User: What surface does this 84-residue minibinder cover on its target, an AB hydrolase-1 domain-containing protein from Malassezia?

Target: MAQDFGVPIYALDLRNHGSSPHADSMSYLDMAGDIRKFFSDHKLSNATLIGHSMGGKAAQAMALDPQLPEGMLSHLVSVDMSPAEGPISPEFMRYAECMNDINNMDIKSRTEADKVLEQIEPELSVRQFLLTNLERDGDTMRFRIPVDAILKSLKAIGDFPYAPPSDVPSQPQYQWYGPTLFIKGTRSKYINRHNLPLCKAYFPNMELEVLDTGHWCQAEAPGPFMKSLKAFLLK

Starting binder: SEITPIPIDDPDLRAYLVRSDGFVAFAFLIRNPKTGKWRAFLFLDFSEENDPNEAYVFLVDPDGNLRAFRLTLRPDGSVDVEEL

In silico complex, binder last:
Amino acid sequence: MAQDFGVPIYALDLRNHGSSPHADSMSYLDMAGDIRKFFSDHKLSNATLIGHSMGGKAAQAMALDPQLPEGMLSHLVSVDMSPAEGPISPEFMRYAECMNDINNMDIKSRTEADKVLEQIEPELSVRQFLLTNLERDGDTMRFRIPVDAILKSLKAIGDFPYAPPSDVPSQPQYQWYGPTLFIKGTRSKYINRHNLPLCKAYFPNMELEVLDTGHWCQAEAPGPFMKSLKAFLLK
Amino acid sequence: SEITPIPIDDPDLRAYLVRSDGFVAFAFLIRNPKTGKWRAFLFLDFSEENDPNEAYVFLVDPDGNLRAFRLTLRPDGSVDVEEL
């Protein structure tokens, strides 16, 4: 089987999680710097910045960057992600746990592995993607990705590079006052009652739209998603 | 970071793939043909588990219409663009 997606994803995730407390923030700052140069070189302003999941966290970080030129961003949209520190997506955690369980269950065939995955993922295309990493080991099947190492690395996902706003006058206050939309899936825990105040603290002018979806709001309810996005962007 | 043009057959659209460590972003620029001004829409897409080669991009044209695109990142680094 070609090396495909499993190996690149593993290497990327480990670089971002296994380093110093600010490793992820340095990646955001490098990207933000390159985008600022691109905007300067092309005389662009008033960009709309949209991110989903970890891309939402990166979009938030870019908007809060003290080096962000005034007027560079006009709108921010974060799809189903808060700035809070915390575990990875409950969905991704379930996938990783299920793959780890399969590695410990003496599964004999790809079909048996698929039946286990089906208990947590009804969508065939997602299961087929996960199963591309399944290989035979003697008379059993196991995933070739070191799932336990991935789980440890991904539990560090969510380090946000900026301290929450505070009342201490001598400390930097990281806030962005531009139009901001958070889109939450009702069955997702990434934006919740505990971290919504934190979203508001960083983005005082935020609006919240709730869609009857899981984590993949745009894929699960594309009509409602596009309607919410259009209404926000055209105000 | 590496910024690579994405071919689009529309004289009022330009698209770019931005790759950095751990991040993929798409920049879509749309020109108002009456004023000559460009607007930028930046999309940060970080896929950790499913289909990291497919992304959805949304922008508003000068007439106020929402336009949507499906982007497919191929193994050779090229990007297919399909307007929805």
């Amino acid at each position: 089987m070609a090396q495909d997606f499993g190996v690149p994803i593993y290497a990327l995730d480990l670089r971002n999680h296994g380093s110093s407390p600010h490793a992820d923030s340095m990646s955001y700052l490098d990207m933000a710097g390159d985008i600022r140069k691109f905007f300067s070189d092309h005389k662009l302003s008033n960009a709309t910045l949209i991110g989903h999941s970890m891309g939402g966290k990166a979009a938030q970080a870019m908007a809060l960057d003290p080096q962000l030129p005034e007027g560079m961003l006009s709108h921010l949209v974060s799809v189903d992600m808060s700035p809070a520190e915390g575990p990875i997506s409950p969905e991704f955690m379930r996938y990783a746990e299920c793959m780890n369980d399969i590695n410990n269950m003496d599964i004999k065939s790809r079909t048996e592995a698929d039946k286990v995955l089906e208990q947590i993922e009804p969508e065939l295309s997602v299961r087929q993607f996960l199963l591309t990493n399944l290989e035979r080991d003697g008379d059993t099947m196991r995933f070739r990705i070191p799932v336990d190492a991935i789980l440890k690395s991904l539990k560090a996902i969510g380090d946000f590079p900026y301290a929450p706003p505070s009342d201490v006058p001598s400390q930097p206050q990281y806030q962005w006052y531009g139009p901001t939309l958070f889109i939450k899936g009702t069955r997702s825990k990434y934006i919740n009652r505990h971290n919504l105040p934190l979203c508001k603290a960083y983005f005082p002018n935020m609006e919240l739209e709730v869609l009857d979806t899981g984590h993949w709001c745009q894929a699960e309810a594309p009509g409602p998603f596009m309607k919410s996005l259009k209404a926000f962007l055209l105000k | 970071s590496e910024i690579t043009p994405i071919p689009i057959d529309d004289p009022d659209l330009r698209a770019y793939l931005v790759r950095s460590d751990g991040f993929v972003a798409f920049a879509f620029l749309i020109r108002n043909p009456k004023t000559g001004k460009w607007r930028a829409f930046l999309f940060l897409d970080f896929s950790e588990e499913n289909d990291p080669n497919e992304a959805y991009v949304f922008l508003v044209d000068p007439d106020g219409n929402l336009r949507a695109f499906r982007l497919t990142l191929r193994p050779d680094g090229s990007v297919d663009v399909e307007e929805l």

Advisor: It covers a strand and the greasy helix faces flanking it. The binder's fourth strand pairs with target T48 and I50 through backbone hydrogen bonds. On one side lie target M31, I35, F38 and the M54–A59 stretch, and on the other, target F225, M226, L229 and L233. All structures and binding changes here are a computational model's predictions, not observations.

User: Taking the best design so far as the reference each time, what does F43W/V60L/G64D do?

Advisor: It is predicted to bind more tightly and becomes the reference. Binder W43 keeps phenylalanine's contact with target I50, and its larger ring also reaches Q218 and F225. Binder L60 covers target L233 and L234, as valine does. Binder D64 turns a glancing contact into packing on target L234 and a backbone hydrogen bond to K230. The pose shifts, and binder E49 meets target H17. Extra burial may help, but no single mutation can take the credit.

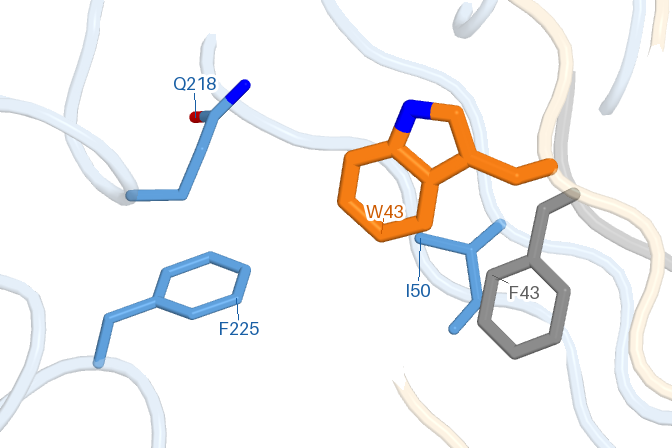
F43W beside target I50, Q218 and F225, with the old side chain gray, the new one orange and target residues blue. Throughout, dashed lines are the polar contacts of just the one model drawn; the text counts only contacts that most of the models share.

User: And L66R, in the sixth strand?

Advisor: Predicted affinity is far lower, and no reliable pose emerges. Binder L66 rests on target M226 and K230. Arginine probably suits neither, bringing charge to a methionine and repelling a lysine.

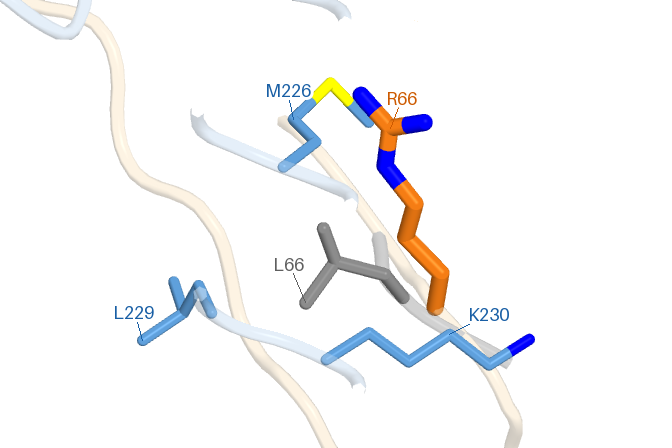
L66R laid onto the reference pose, near target M226, L229 and K230.

User: What about E54D, in the fifth strand?

Advisor: This design is predicted to bind more tightly, so D54 is carried forward. Neither acid touches the target consistently. The pose moves, parting binder W43 from target Q218 and binder E49 from target H17. The contacts don't explain the gain.

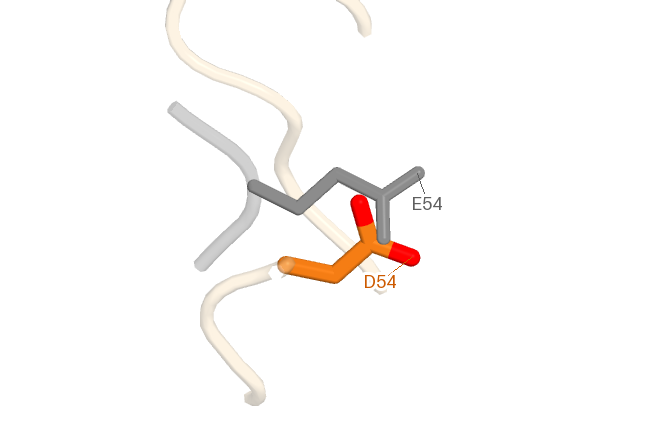
E54D, with no target residue close enough to draw.

User: How does the loop mutation P62A fare?

Advisor: Predicted affinity is lower, and the reference stands. Neither residue makes lasting target contact, though the pose shifts. Proline's rigidity may help hold the turn between binder L60 and D64.

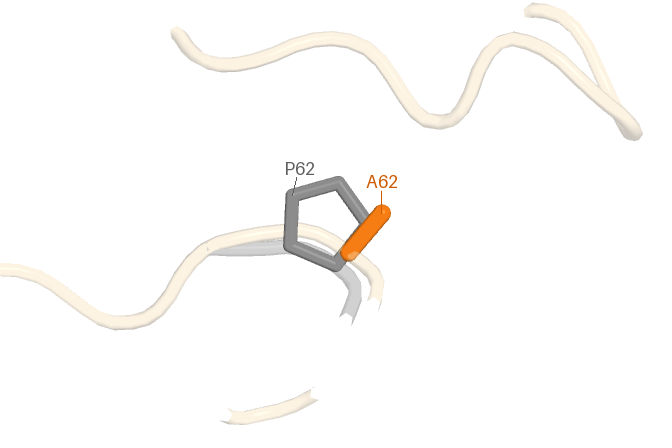
P62A, with no target residue within drawing range.

User: And I30V, in the third strand?

Advisor: It is predicted to bind more weakly and is dropped. The pose changes, but binder position 30 has no stable target contact either way. Losing a methyl group might loosen the binder's own packing.

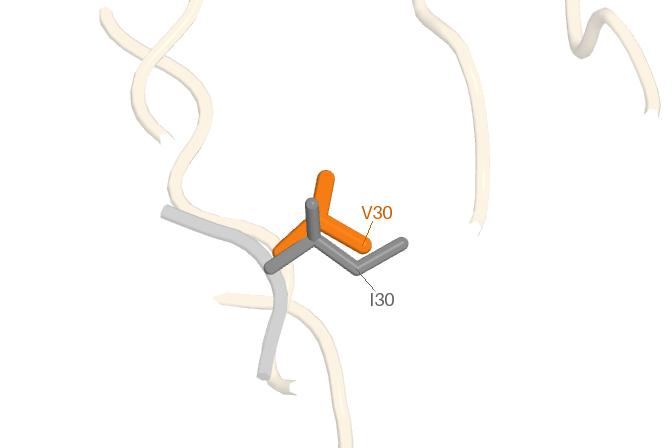
I30V, with no target residue near enough to show.

User: What happens with I3W/G22V/A40H?

Advisor: The design is predicted to bind much more weakly, with no dependable pose. In the reference, binder I3 leans on target F38, and loop residue G22 grazes target A23. Binder A40 sits against target A47 while pairing with the T48 backbone. All three replacements are bulkier, so crowding is plausible, though the culprit is unclear.

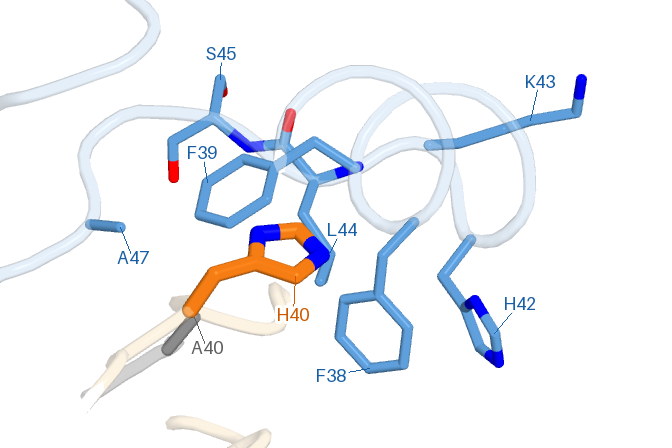
A40H laid onto the reference pose, near target F38, F39, H42, L44 and A47.

User: What does D21E do?

Advisor: Predicted affinity is lower, so aspartate stays. This binder loop loses its faint touch on target H22. In the shifted pose, binder A40 gains target L44 and binder F46 gains target L12, so new contacts alone guarantee nothing. The shorter acid may suit the turn better.

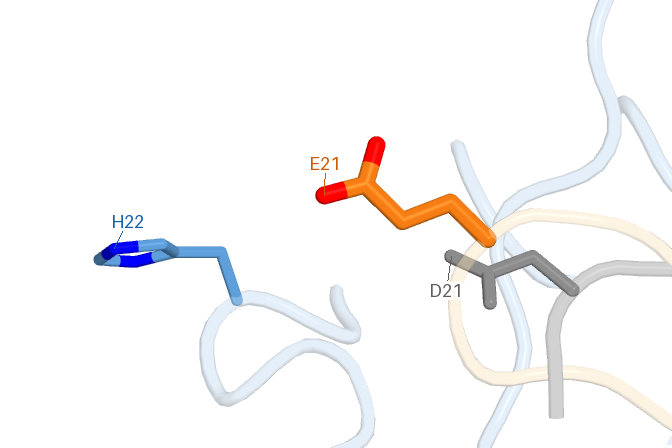
D21E near target H22.

User: And D21N/E48D/D64P?

Advisor: It is predicted to bind far more weakly, and its placement is uncertain. Binder D21 only brushes target H22, but E48 lies against target H17 and S20, hydrogen bonding to the serine, and binder D64 touches target L234. Proline lacks a backbone NH and could distort the sixth strand, though its effect isn't isolated.

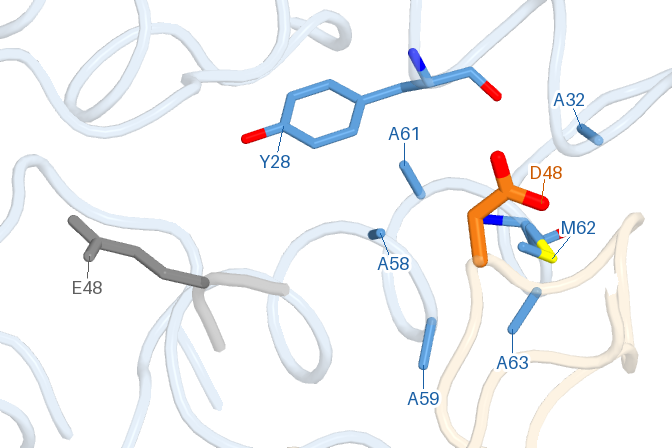
E48D laid onto the reference pose, with target Y28, A32, A58, A59 and M62.

User: How about F46Y/Y56Q/D64S?

Advisor: Predicted affinity is much lower, with no trustworthy pose. Binder F46 nestles against target M54, G55 and A58, where a tyrosine hydroxyl might be buried without a partner. Binder Y56 has no regular target contact, while D64 meets target L234. Any of the three mutations could contribute.

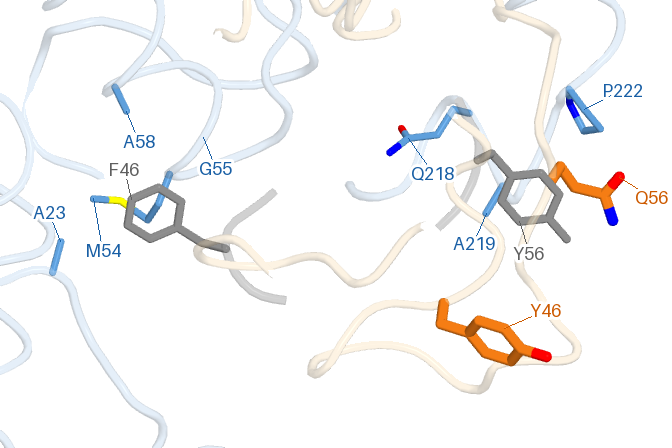
F46Y and Y56Q laid onto the reference pose, near target M54, G55, A58, Q218 and A219.

User: What about Y16N, in the second strand?

Advisor: This mutation alone is predicted to make the design bind far more weakly, leaving no convincing pose. Binder Y16 packs against target F38. Small, polar asparagine probably cannot replace that aromatic surface, and it also favors strands less.

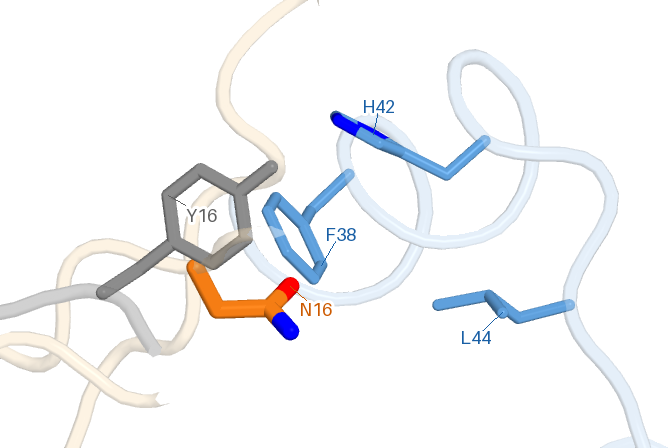
Y16N laid onto the reference pose, near target F38, H42 and L44.

User: And the loop mutation E48P?

Advisor: Predicted affinity is higher, making this the new reference. Binder position 48 gives up its packing on target H17 and S20 and its hydrogen bond to S20, and the proline merely skims target D13. The pose adjusts, bringing binder L66 onto target L229. The glutamate's contacts appear dispensable, and the loop may sit better without them.

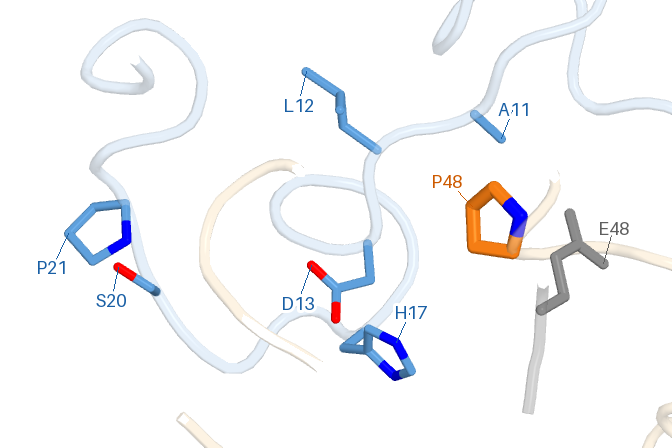
E48P near target D13, H17 and S20.

User: What does N50G do in that same loop?

Advisor: It is predicted to bind more weakly, so asparagine remains. Neither residue holds a target contact, but the pose shifts and binder L60 loses target L233. Glycine's flexibility may unsettle the binder, with effects some distance away.

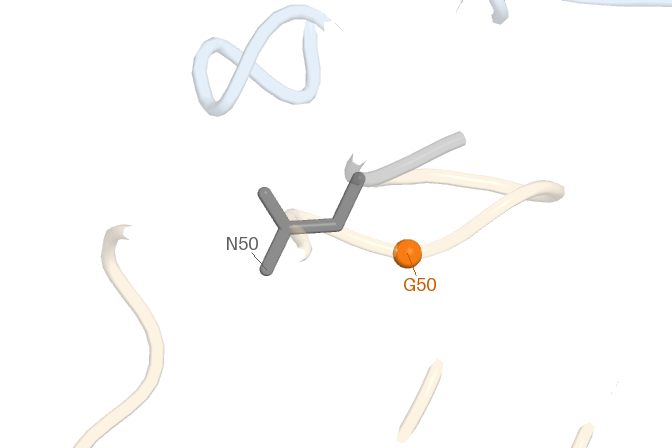
N50G, with the old binder laid onto the new pose and no target residue close enough to draw.

User: How does V18I/D45E/Y56F fare?

Advisor: The design is predicted to bind more tightly and takes over as the reference. Binder I18 keeps valine's contact with target F38. Binder position 45 trades a light touch on target Y10 for equally light ones on H52, G55 and Q218. Binder Y56 touches target A219 in the outgoing reference, and F56 covers both Q218 and A219. As the pose shifts, binder F23 gains target M54 and G55. Broader nonpolar packing is a plausible cause, with the credit undivided.

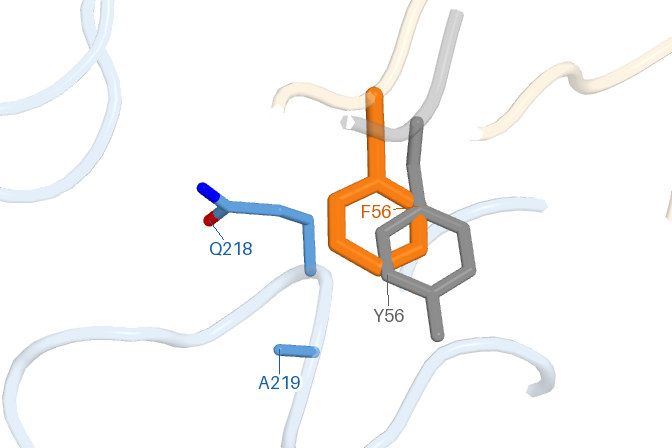
Y56F beside target Q218 and A219.

User: And L42K, in the fourth strand?

Advisor: Predicted affinity is far lower, and no pose can be trusted. Binder L42 fits among target I35, F39 and L49 while its backbone pairs with T48 and I50. Lysine would likely bury an unpaired charge at the heart of the strand pairing.

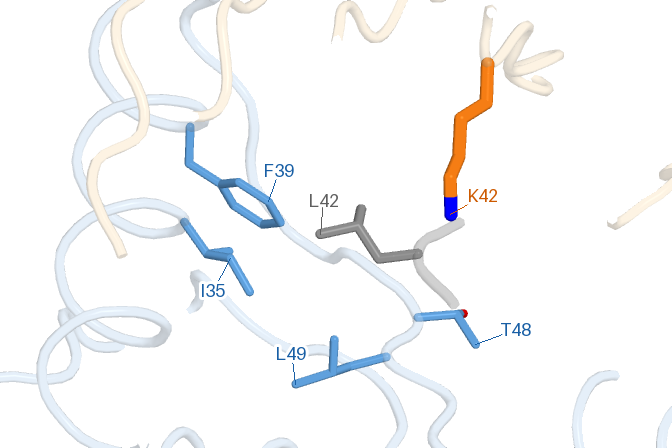
L42K laid onto the reference pose, near target I35, F39, T48 and L49.

User: What about D21E/E45F/F58D?

Advisor: It is predicted to bind much more weakly, without a reliable pose. Binder D21 sits near the like-charged target D30, and glutamate keeps that charge. Binder F45 adds bulk where E45 just reaches target H52, G55 and Q218. Binder F58 lies on target F225, M226 and L229, an oily patch ill suited to aspartate. That makes F58D a likely suspect, although D21E alone also lowers predicted affinity in an earlier design.

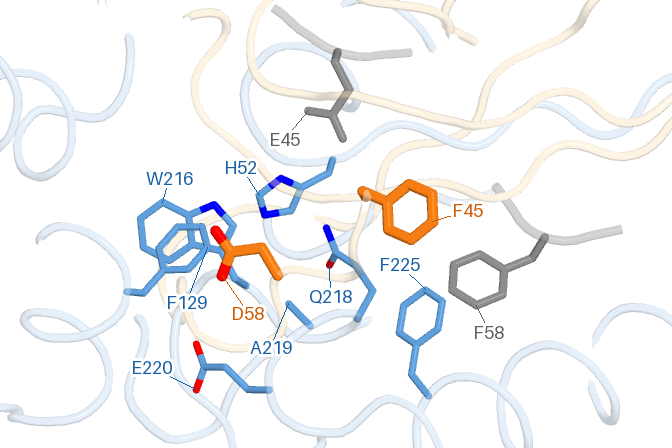
F58D and E45F laid onto the reference pose, near target H52, Q218, A219 and F225.

User: And P48A?

Advisor: Predicted affinity is about the same, so the reference keeps proline. Binder P48 has no persistent target contact in this reference, whereas alanine meets target Y10 and D13. Binder F46 also gains target Y10, and binder E49 hydrogen bonds to target S53, to no net benefit. Since alanine does as well, the earlier gain may owe more to removing glutamate than to proline's rigidity.

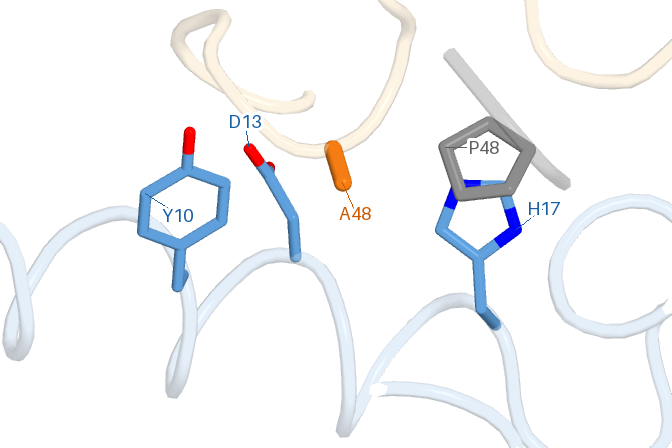
P48A, with the old binder laid onto the new pose, near target Y10, D13 and H17.

User: Which design is best overall, and what does this target want?

Advisor: The best carries V18I/F43W/D45E/E48P/E54D/Y56F/V60L/G64D. It is predicted to bind far more tightly than the starting design, with a confidently modelled interface.

Final binder: SEITPIPIDDPDLRAYLIRSDGFVAFAFLIRNPKTGKWRAFLWLEFSPENDPNDAFVFLLDPDDNLRAFRLTLRPDGSVDVEEL

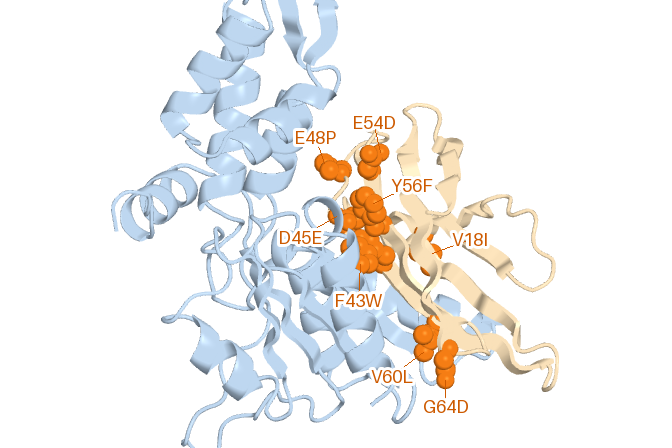
The final complex, with the target pale blue, the binder pale orange and side chains that differ from the start as orange spheres.

The predictions favor a strand whose binder positions 40, 42 and 44 pair with the backbone of target T48, I50 and H52, with nonpolar side chains on both sides. On one flank, binder L42 and L44 cover target I35 and L49, binder F23 and F46 cover target M54, and aromatic Y16 joins I3 and I18 around target F38. On the other, binder W43, F56 and F58 lay rings across target Q218, A219 and F225, while binder L60 and L66 cover target L234 and M226. Single mutations support binder Y16, L42 and L66 most directly; the rest lean on contacts and combined changes.

The predictions disfavor charge at binder 42 and 66, and probably 58, as well as a small polar residue at 16. Away from the main contacts, they prefer aspartate to glutamate at binder 21 and 54, accept proline or alanine at 48, and favor keeping I30, N50 and P62.